The target was antitermination protein Q from Pandoraea, or possibly one domain of it. Its binding site was a mostly helical surface, with a hydrophobic patch bordered by serines and loops.

Target sequence: MTTKRDLNALCEDWAAWHRTRRIFVPPMPSGVLAGMQPRKVGPEPDAICSSMLSFFNLAVLSLPESPEKEALYLFYIHRVSHIKRVASALGISRDAFYKRVESGRSQAYRAYCRMAESA

Starting minibinder, 75 residues: SRYRMAVKQNRAAVKYLRSPQAAELIGDQAPELIETINALIRDISALPDAGSDDGRAMRDALREVRRVLRRLLAQ

A model of the two together, with the target as the first chain:
Amino acid sequence: MTTKRDLNALCEDWAAWHRTRRIFVPPMPSGVLAGMQPRKVGPEPDAICSSMLSFFNLAVLSLPESPEKEALYLFYIHRVSHIKRVASALGISRDAFYKRVESGRSQAYRAYCRMAESA
Amino acid sequence: SRYRMAVKQNRAAVKYLRSPQAAELIGDQAPELIETINALIRDISALPDAGSDDGRAMRDALREVRRVLRRLLAQ
């Protein structure tokens, strides 16, 4: 759960957990939606994993508003497929967008760990 | 052991949700989160080992999360 690949897998499970739920999600920026086919989402987690992911979701919600939190939702929940277009709409490079996603998931994981340890 | 970890995490969630920070940040999302917890309780209840000590502990932990979320919604 501490490698780059492990955090991506956690966030992909979180996205799959979101798929069938009516949880509030910040809207996509205008102009990003045009003609963009969303990326496929993985299989729905089982009930026990889903309980863990509901706790991870609280950790994401606990993050202050930021470009990194925005990028996290764009990449994992909105499933944006054309990263160059998304980055351009945000006024940043493709690399900068991916760095925002990486930072966002690291921040979410740290919050999740702090919340789990505060008990 | 999966049940025990999930129970621990849900008990931590209760502690977090009692904080003033949680009330401010999560309050207007409480109805959707409650619906998610309701679905989880239903799904856990349908498992073959739902009647075990671990299954009961899991549902009890989820009910506690829901109770705190309902309190946030009422405020």

The binder made contact through its first two helices. On helix 1, Q9, A12 and A13 gathered around target F55, while R2 and Y3 met target I48. Helix 2 ran from target L61 and S62, past W17, to A47. All structures and binding changes described here were computed, not measured.

According to the prediction, R2K + Q9S made the binder worse at holding the target. Lysine preserved the arginine's salt bridge to target D46 and its contact with I48. Serine kept the hydrogen bond to target Y112 and the contact with F55, but no longer reached M52. That shorter reach may explain the loss, although the substitutions were not separated. The starting design remained the baseline, the best design so far.

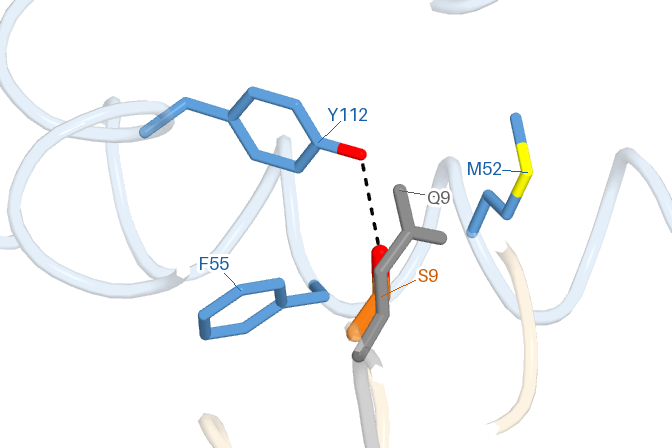
Q9S beside target M52, F55 and Y112, with the old side chain gray, the new one orange and target residues blue. Here and below, any dashes link polar atoms that lie close in one sampled model; some don't hold up in repeat predictions, and the text doesn't count them.

Carrying Y3I + R18N, the binder was expected to attach far more firmly. Position 3 lay against target I48 before and after, while position 18, further along helix 1, had no stable contact in either form. A compact, branched isoleucine may fit I48 better than tyrosine does, but an indirect contribution from R18N cannot be excluded. Both substitutions entered the baseline.

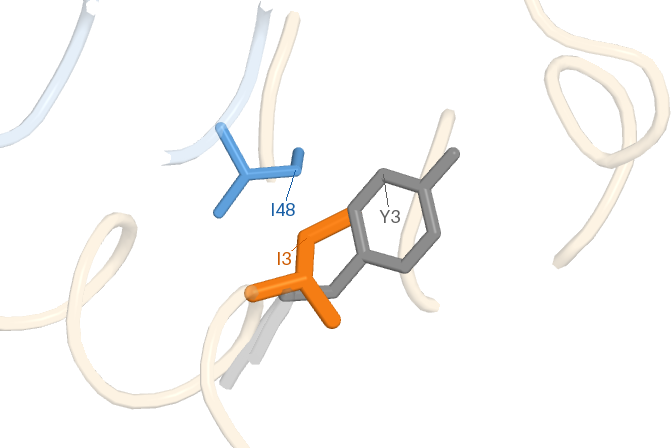
Y3I beside target I48.

For Q9S + T36Y, the predicted call was greatly reduced binding. Binder S9 again fell short of target M52. On helix 2, threonine had simply rested on target W17, whereas tyrosine hydrogen-bonded to W17 and the S50 backbone and reached R21, I23 and S54. However, binder Q29 lost target L61, and binder E32 lost target R22 and I23. Gains at one position can come with losses nearby.

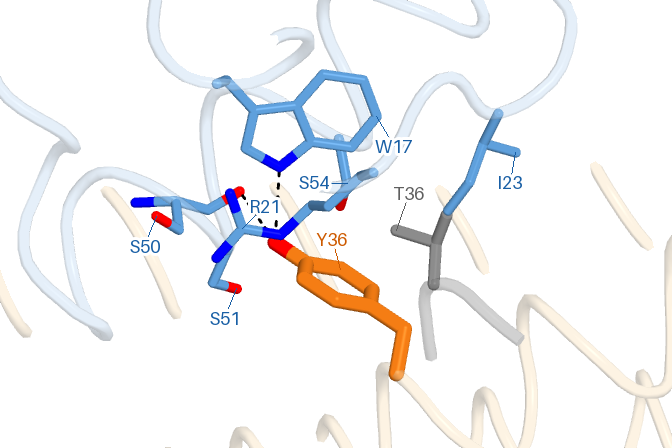
T36Y among target W17, R21, I23, S50 and S54.

The A13S variant was modelled as a far weaker binder than the baseline. The helix 1 alanine had sat against target F55, and with serine the binder could not be placed reliably. A hydroxyl is plausibly costly there, since it would shed water beside a nonpolar ring.

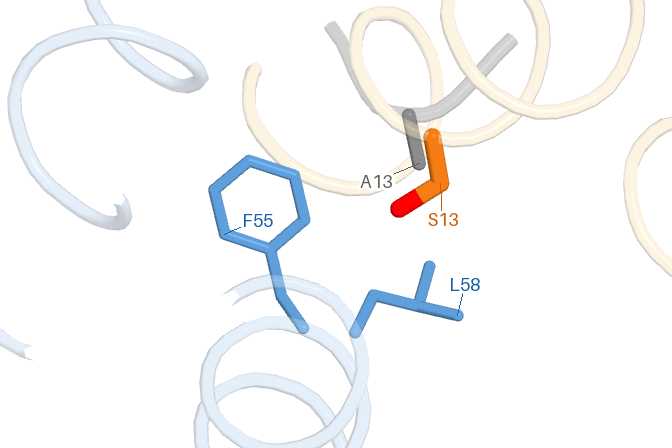
A13S near target F55 and L58.

In the prediction, A13S + T36Y left the binder much worse at holding the target. This time binder S13 did contact target F55, and the tyrosine added a hydrogen bond to target W17 and contact with R21. Binder E32 again lost target R22 and I23. The tyrosine's new interactions did not rescue the design.

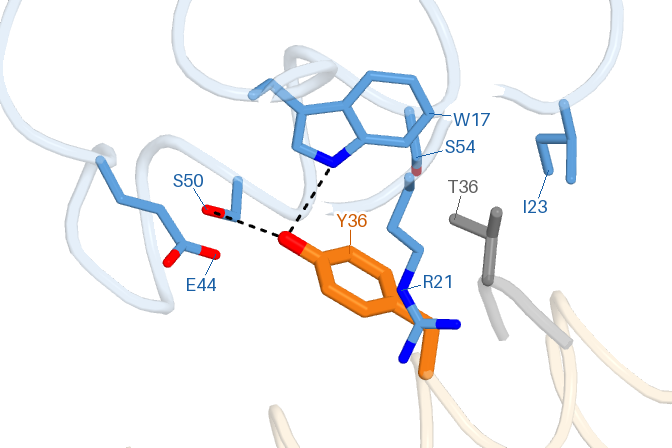
T36Y with target W17, R21, I23, S50 and S54.

With A13S + I44R, the binder was expected to attach far less firmly. Binder A13 had touched target F55, and I44 on helix 2 had touched target A47, but the variant gave no trustworthy arrangement to compare. Because A13S was already damaging alone, this says little about the arginine.

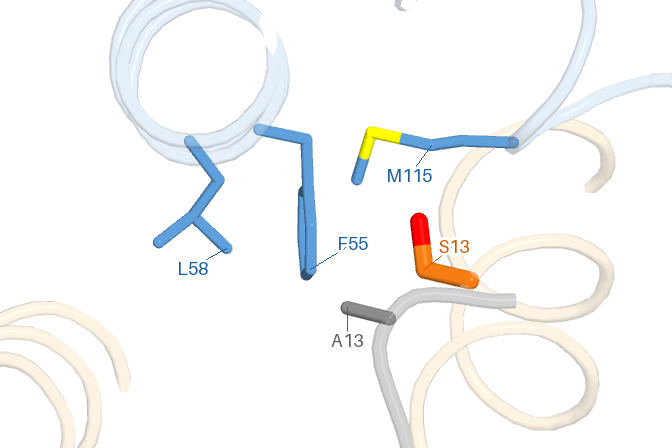
A13S near target F55, L58 and M115.

The computed verdict on E35K + L62M was sharply reduced binding. Binder E35, on helix 2, had formed a salt bridge with target R22, whereas lysine, sharing the arginine's charge, found no lasting partner. On helix 3, methionine settled against target S51, which leucine had only grazed. The charge reversal is the likelier cause, though it was not tested alone.

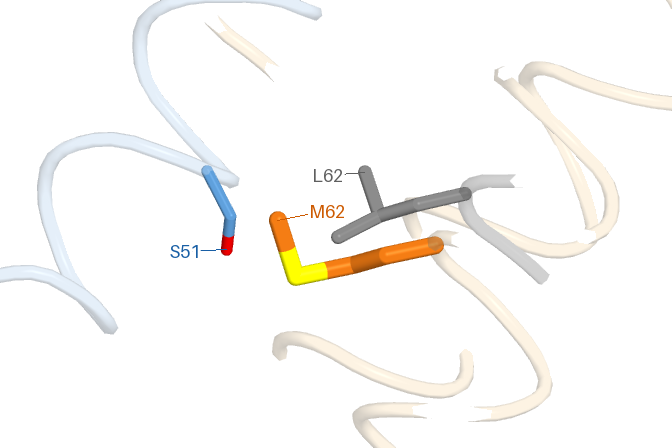
L62M beside target S51.

The A6W + D43W variant was predicted to be a much weaker binder than the baseline. Binder A6, on helix 1, had only brushed target I48, S51 and M52, as D43 on helix 2 had brushed target A47. No dependable binding geometry emerged with the tryptophans, perhaps because a light contact need not leave room for so large a ring.

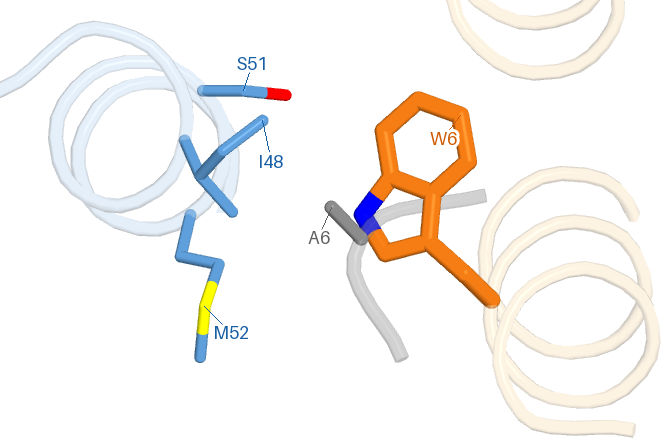
A6W near target I48, S51 and M52, with the variant laid onto the earlier design's pose.

According to the prediction, A13Q + I37Y made the binder about as good at holding the target as before. Glutamine kept target F55 and extended to L58, while the helix 2 tyrosine turned a marginal contact with target S54 into packing and a hydrogen bond. Losses elsewhere, including binder Q9 against target F55 and binder T36 against target W17, may have offset these gains. Position 13 could thus accept a larger residue, at least in this pairing, but neither substitution was kept.

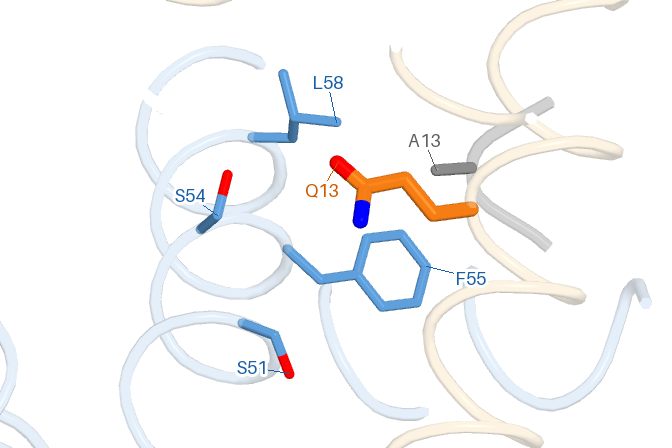
A13Q among target S51, S54, F55 and L58.

Carrying D28E, the binder was expected to attach more firmly. Neither acid at this helix 2 position made a persistent target contact, so direct interactions do not explain the gain. A turn away, binder E32 exchanged contact with target R22 for F24. Glutamate favors helices more than aspartate does and may have steadied this stretch. D28E joined Y3I and R18N in the baseline.

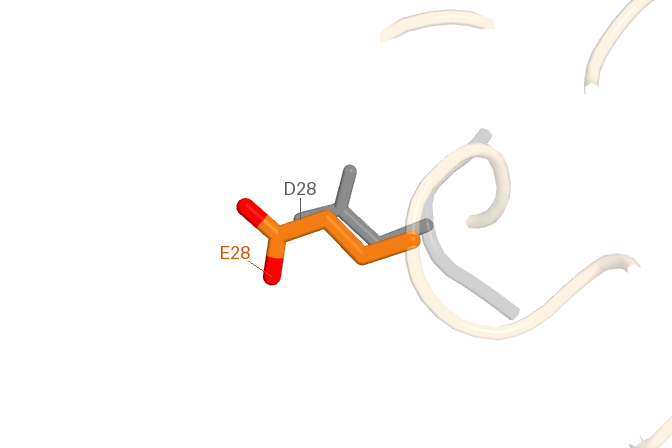
D28E, with no target residue close enough to be drawn.

For T36Y alone, the predicted call was reduced binding. Threonine had touched target W17 and I23, while tyrosine lay against W17, R21 and S54 and hydrogen-bonded to W17 and the S50 backbone. Despite some gains elsewhere, binder L17 and I26 both lost target L58, and binder A12 lost target A116. The bulky ring may have shifted the binder off part of the hydrophobic patch.

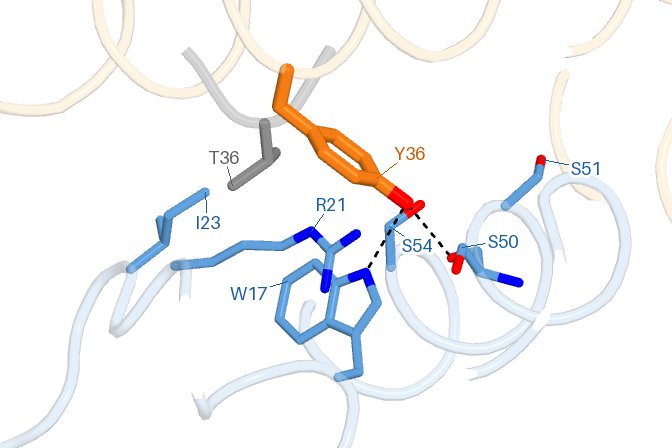
T36Y among target W17, R21, I23, S50 and S54.

The Q9S + A13S variant was computed to bind far more weakly than the baseline. The original residues had together covered target M52, F55 and Y112, and with both serines the binder's placement was uncertain. This echoed A13S alone, leaving the share due to Q9S unknown.

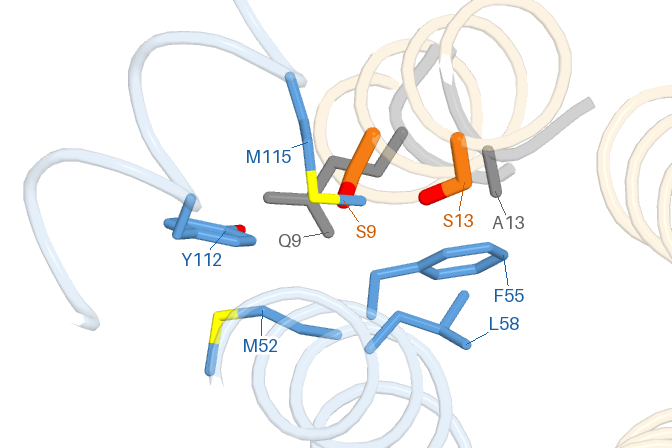
Q9S + A13S near target M52, F55, L58, Y112 and M115.

In the model, Q9S + N10I made the binder much worse at holding the target. Serine retained the hydrogen bond to target Y112 but none of the glutamine's packing. Next door, isoleucine traded the asparagine's hydrogen bond to target S51 for contact with F55, and binder Y16 lost target L58 and S62. Added hydrophobicity apparently could not replace the original fit of helix 1.

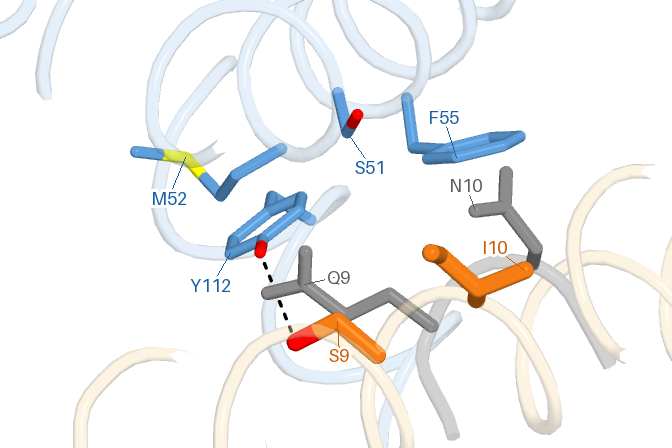
Q9S + N10I beside target S51, M52, F55 and Y112.

With T36Y + V65L, the binder was expected to attach far less firmly. Tyrosine again hydrogen-bonded to target W17 and the S50 backbone while giving up I23, and binder L40 lost target S50. Position 65, on helix 3, had no consistent target contact as valine or leucine. The contacts do not clearly explain why the pair fared worse than T36Y alone.

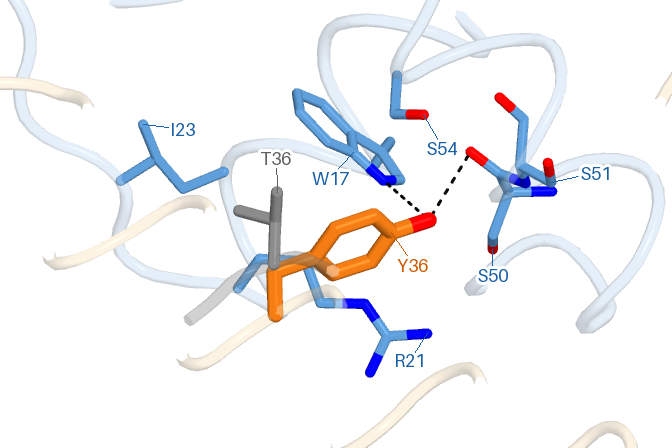
T36Y with target W17, R21, I23, S50 and S54.

The computed verdict on L47M was essentially unchanged binding. This binder loop leucine had skimmed target A47 and I48. Methionine made fuller contact with I48, but binder E32 lost its packing against target F24, possibly an even trade. The baseline kept leucine.

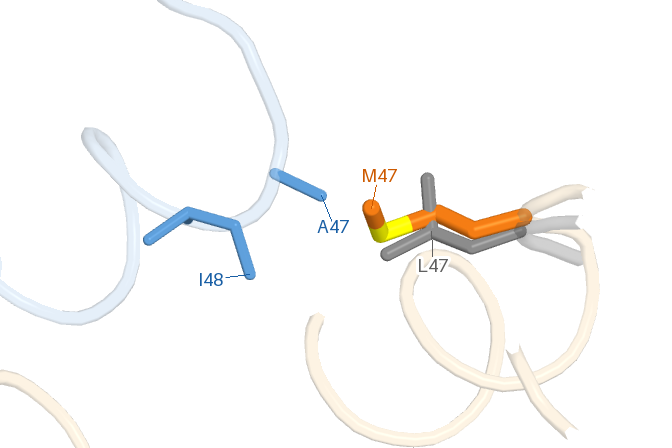
L47M beside target A47 and I48.

The A13T variant was predicted to be a far weaker binder than the baseline. Alanine's contact with target F55 gave way to a complex that could not be modelled with confidence. Threonine, like serine, holds a hydroxyl near the backbone and suits helices less well than alanine or glutamine. Either property would fit the results at position 13 better than size alone.

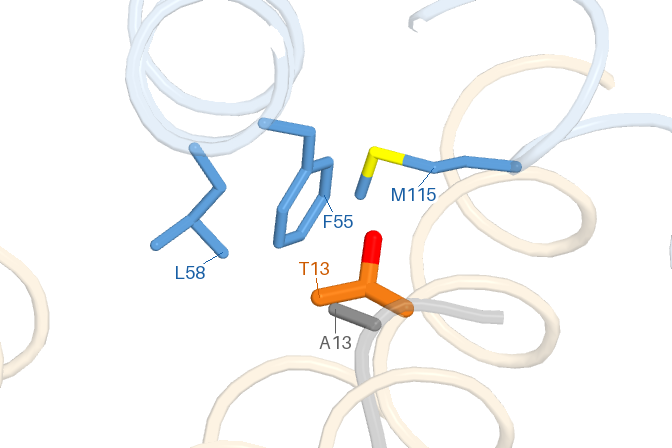
A13T near target F55, L58 and M115.

According to the prediction, A13S on the baseline containing D28E made the binder far worse at holding the target. Replacing the methyl group against target F55 once more left the binding geometry unresolved, so D28E had not relieved this sensitivity.

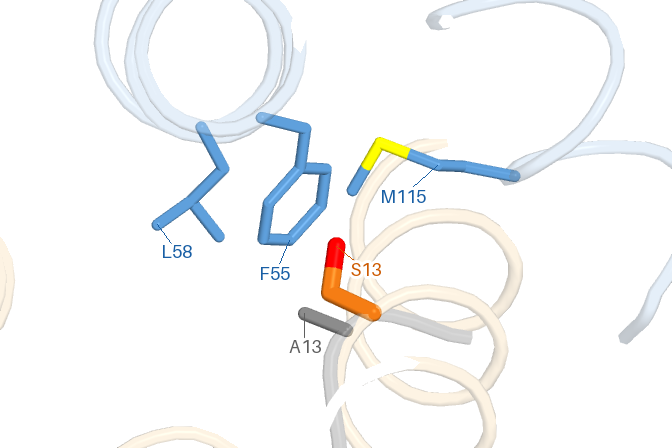
A13S beside target F55, L58 and M115.

Carrying I3Y + Q9S, the binder was expected to attach much less firmly. The restored tyrosine still met target I48, while serine lost packing against target M52 and Y112 but kept its hydrogen bond. Binder N10 moved its own hydrogen bond to the backbone of target S51. The result was consistent with a preference for isoleucine at position 3, without isolating it.

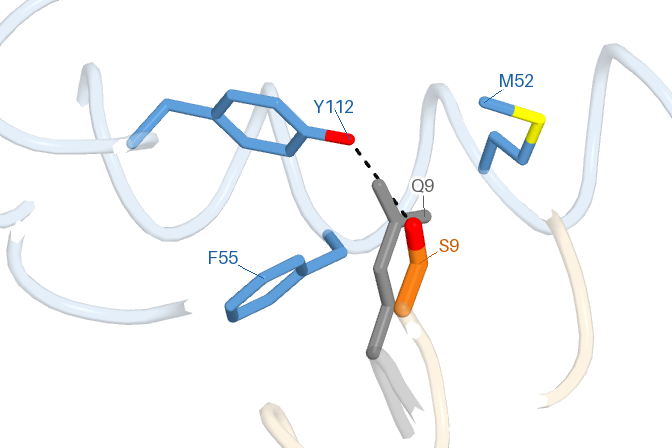
Q9S beside target M52, F55 and Y112.

The best design overall carried Y3I + R18N + D28E. It had a confidently modelled interface and was predicted to bind far better than the start.

Final sequence: SRIRMAVKQNRAAVKYLNSPQAAELIGEQAPELIETINALIRDISALPDAGSDDGRAMRDALREVRRVLRRLLAQ

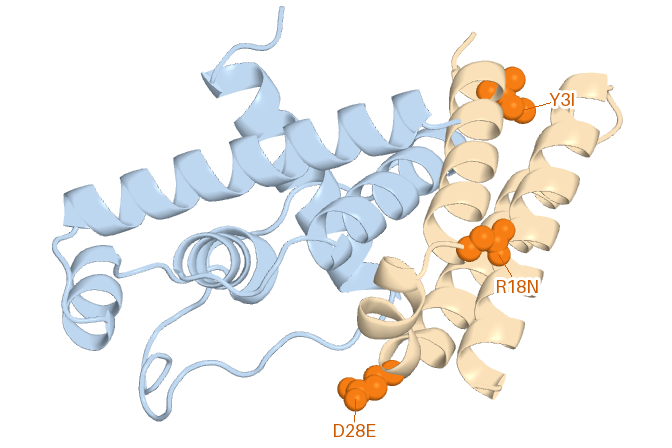
The final complex, with the target pale blue, the binder pale orange and the side chains from Y3I + R18N + D28E as orange spheres.

The predictions favored a binder whose helix 1 fitted closely around target F55, with alanines at 12 and 13, a glutamine at 9 long enough to reach target M52 and Y112, and an asparagine at 10 bonding to target S51. Binder Y16, L17, I26 and L33 supplied hydrophobic cover for target L58 and L61. At the edges, the best design had a positive residue at 2 for target D46, isoleucine at 3 against target I48 and a small threonine at 36 against target W17. Glutamate at 28 was the only substitution predicted to help on its own, apparently indirectly.

The predictions disfavored serine or threonine at binder position 13 and tyrosine at 36, despite that ring's extra hydrogen bonds. On the weaker evidence of paired substitutions, they also argued against shortening binder Q9, making N10 hydrophobic, reversing the charge of E35 opposite target R22, or placing tryptophans at binder positions 6 and 43.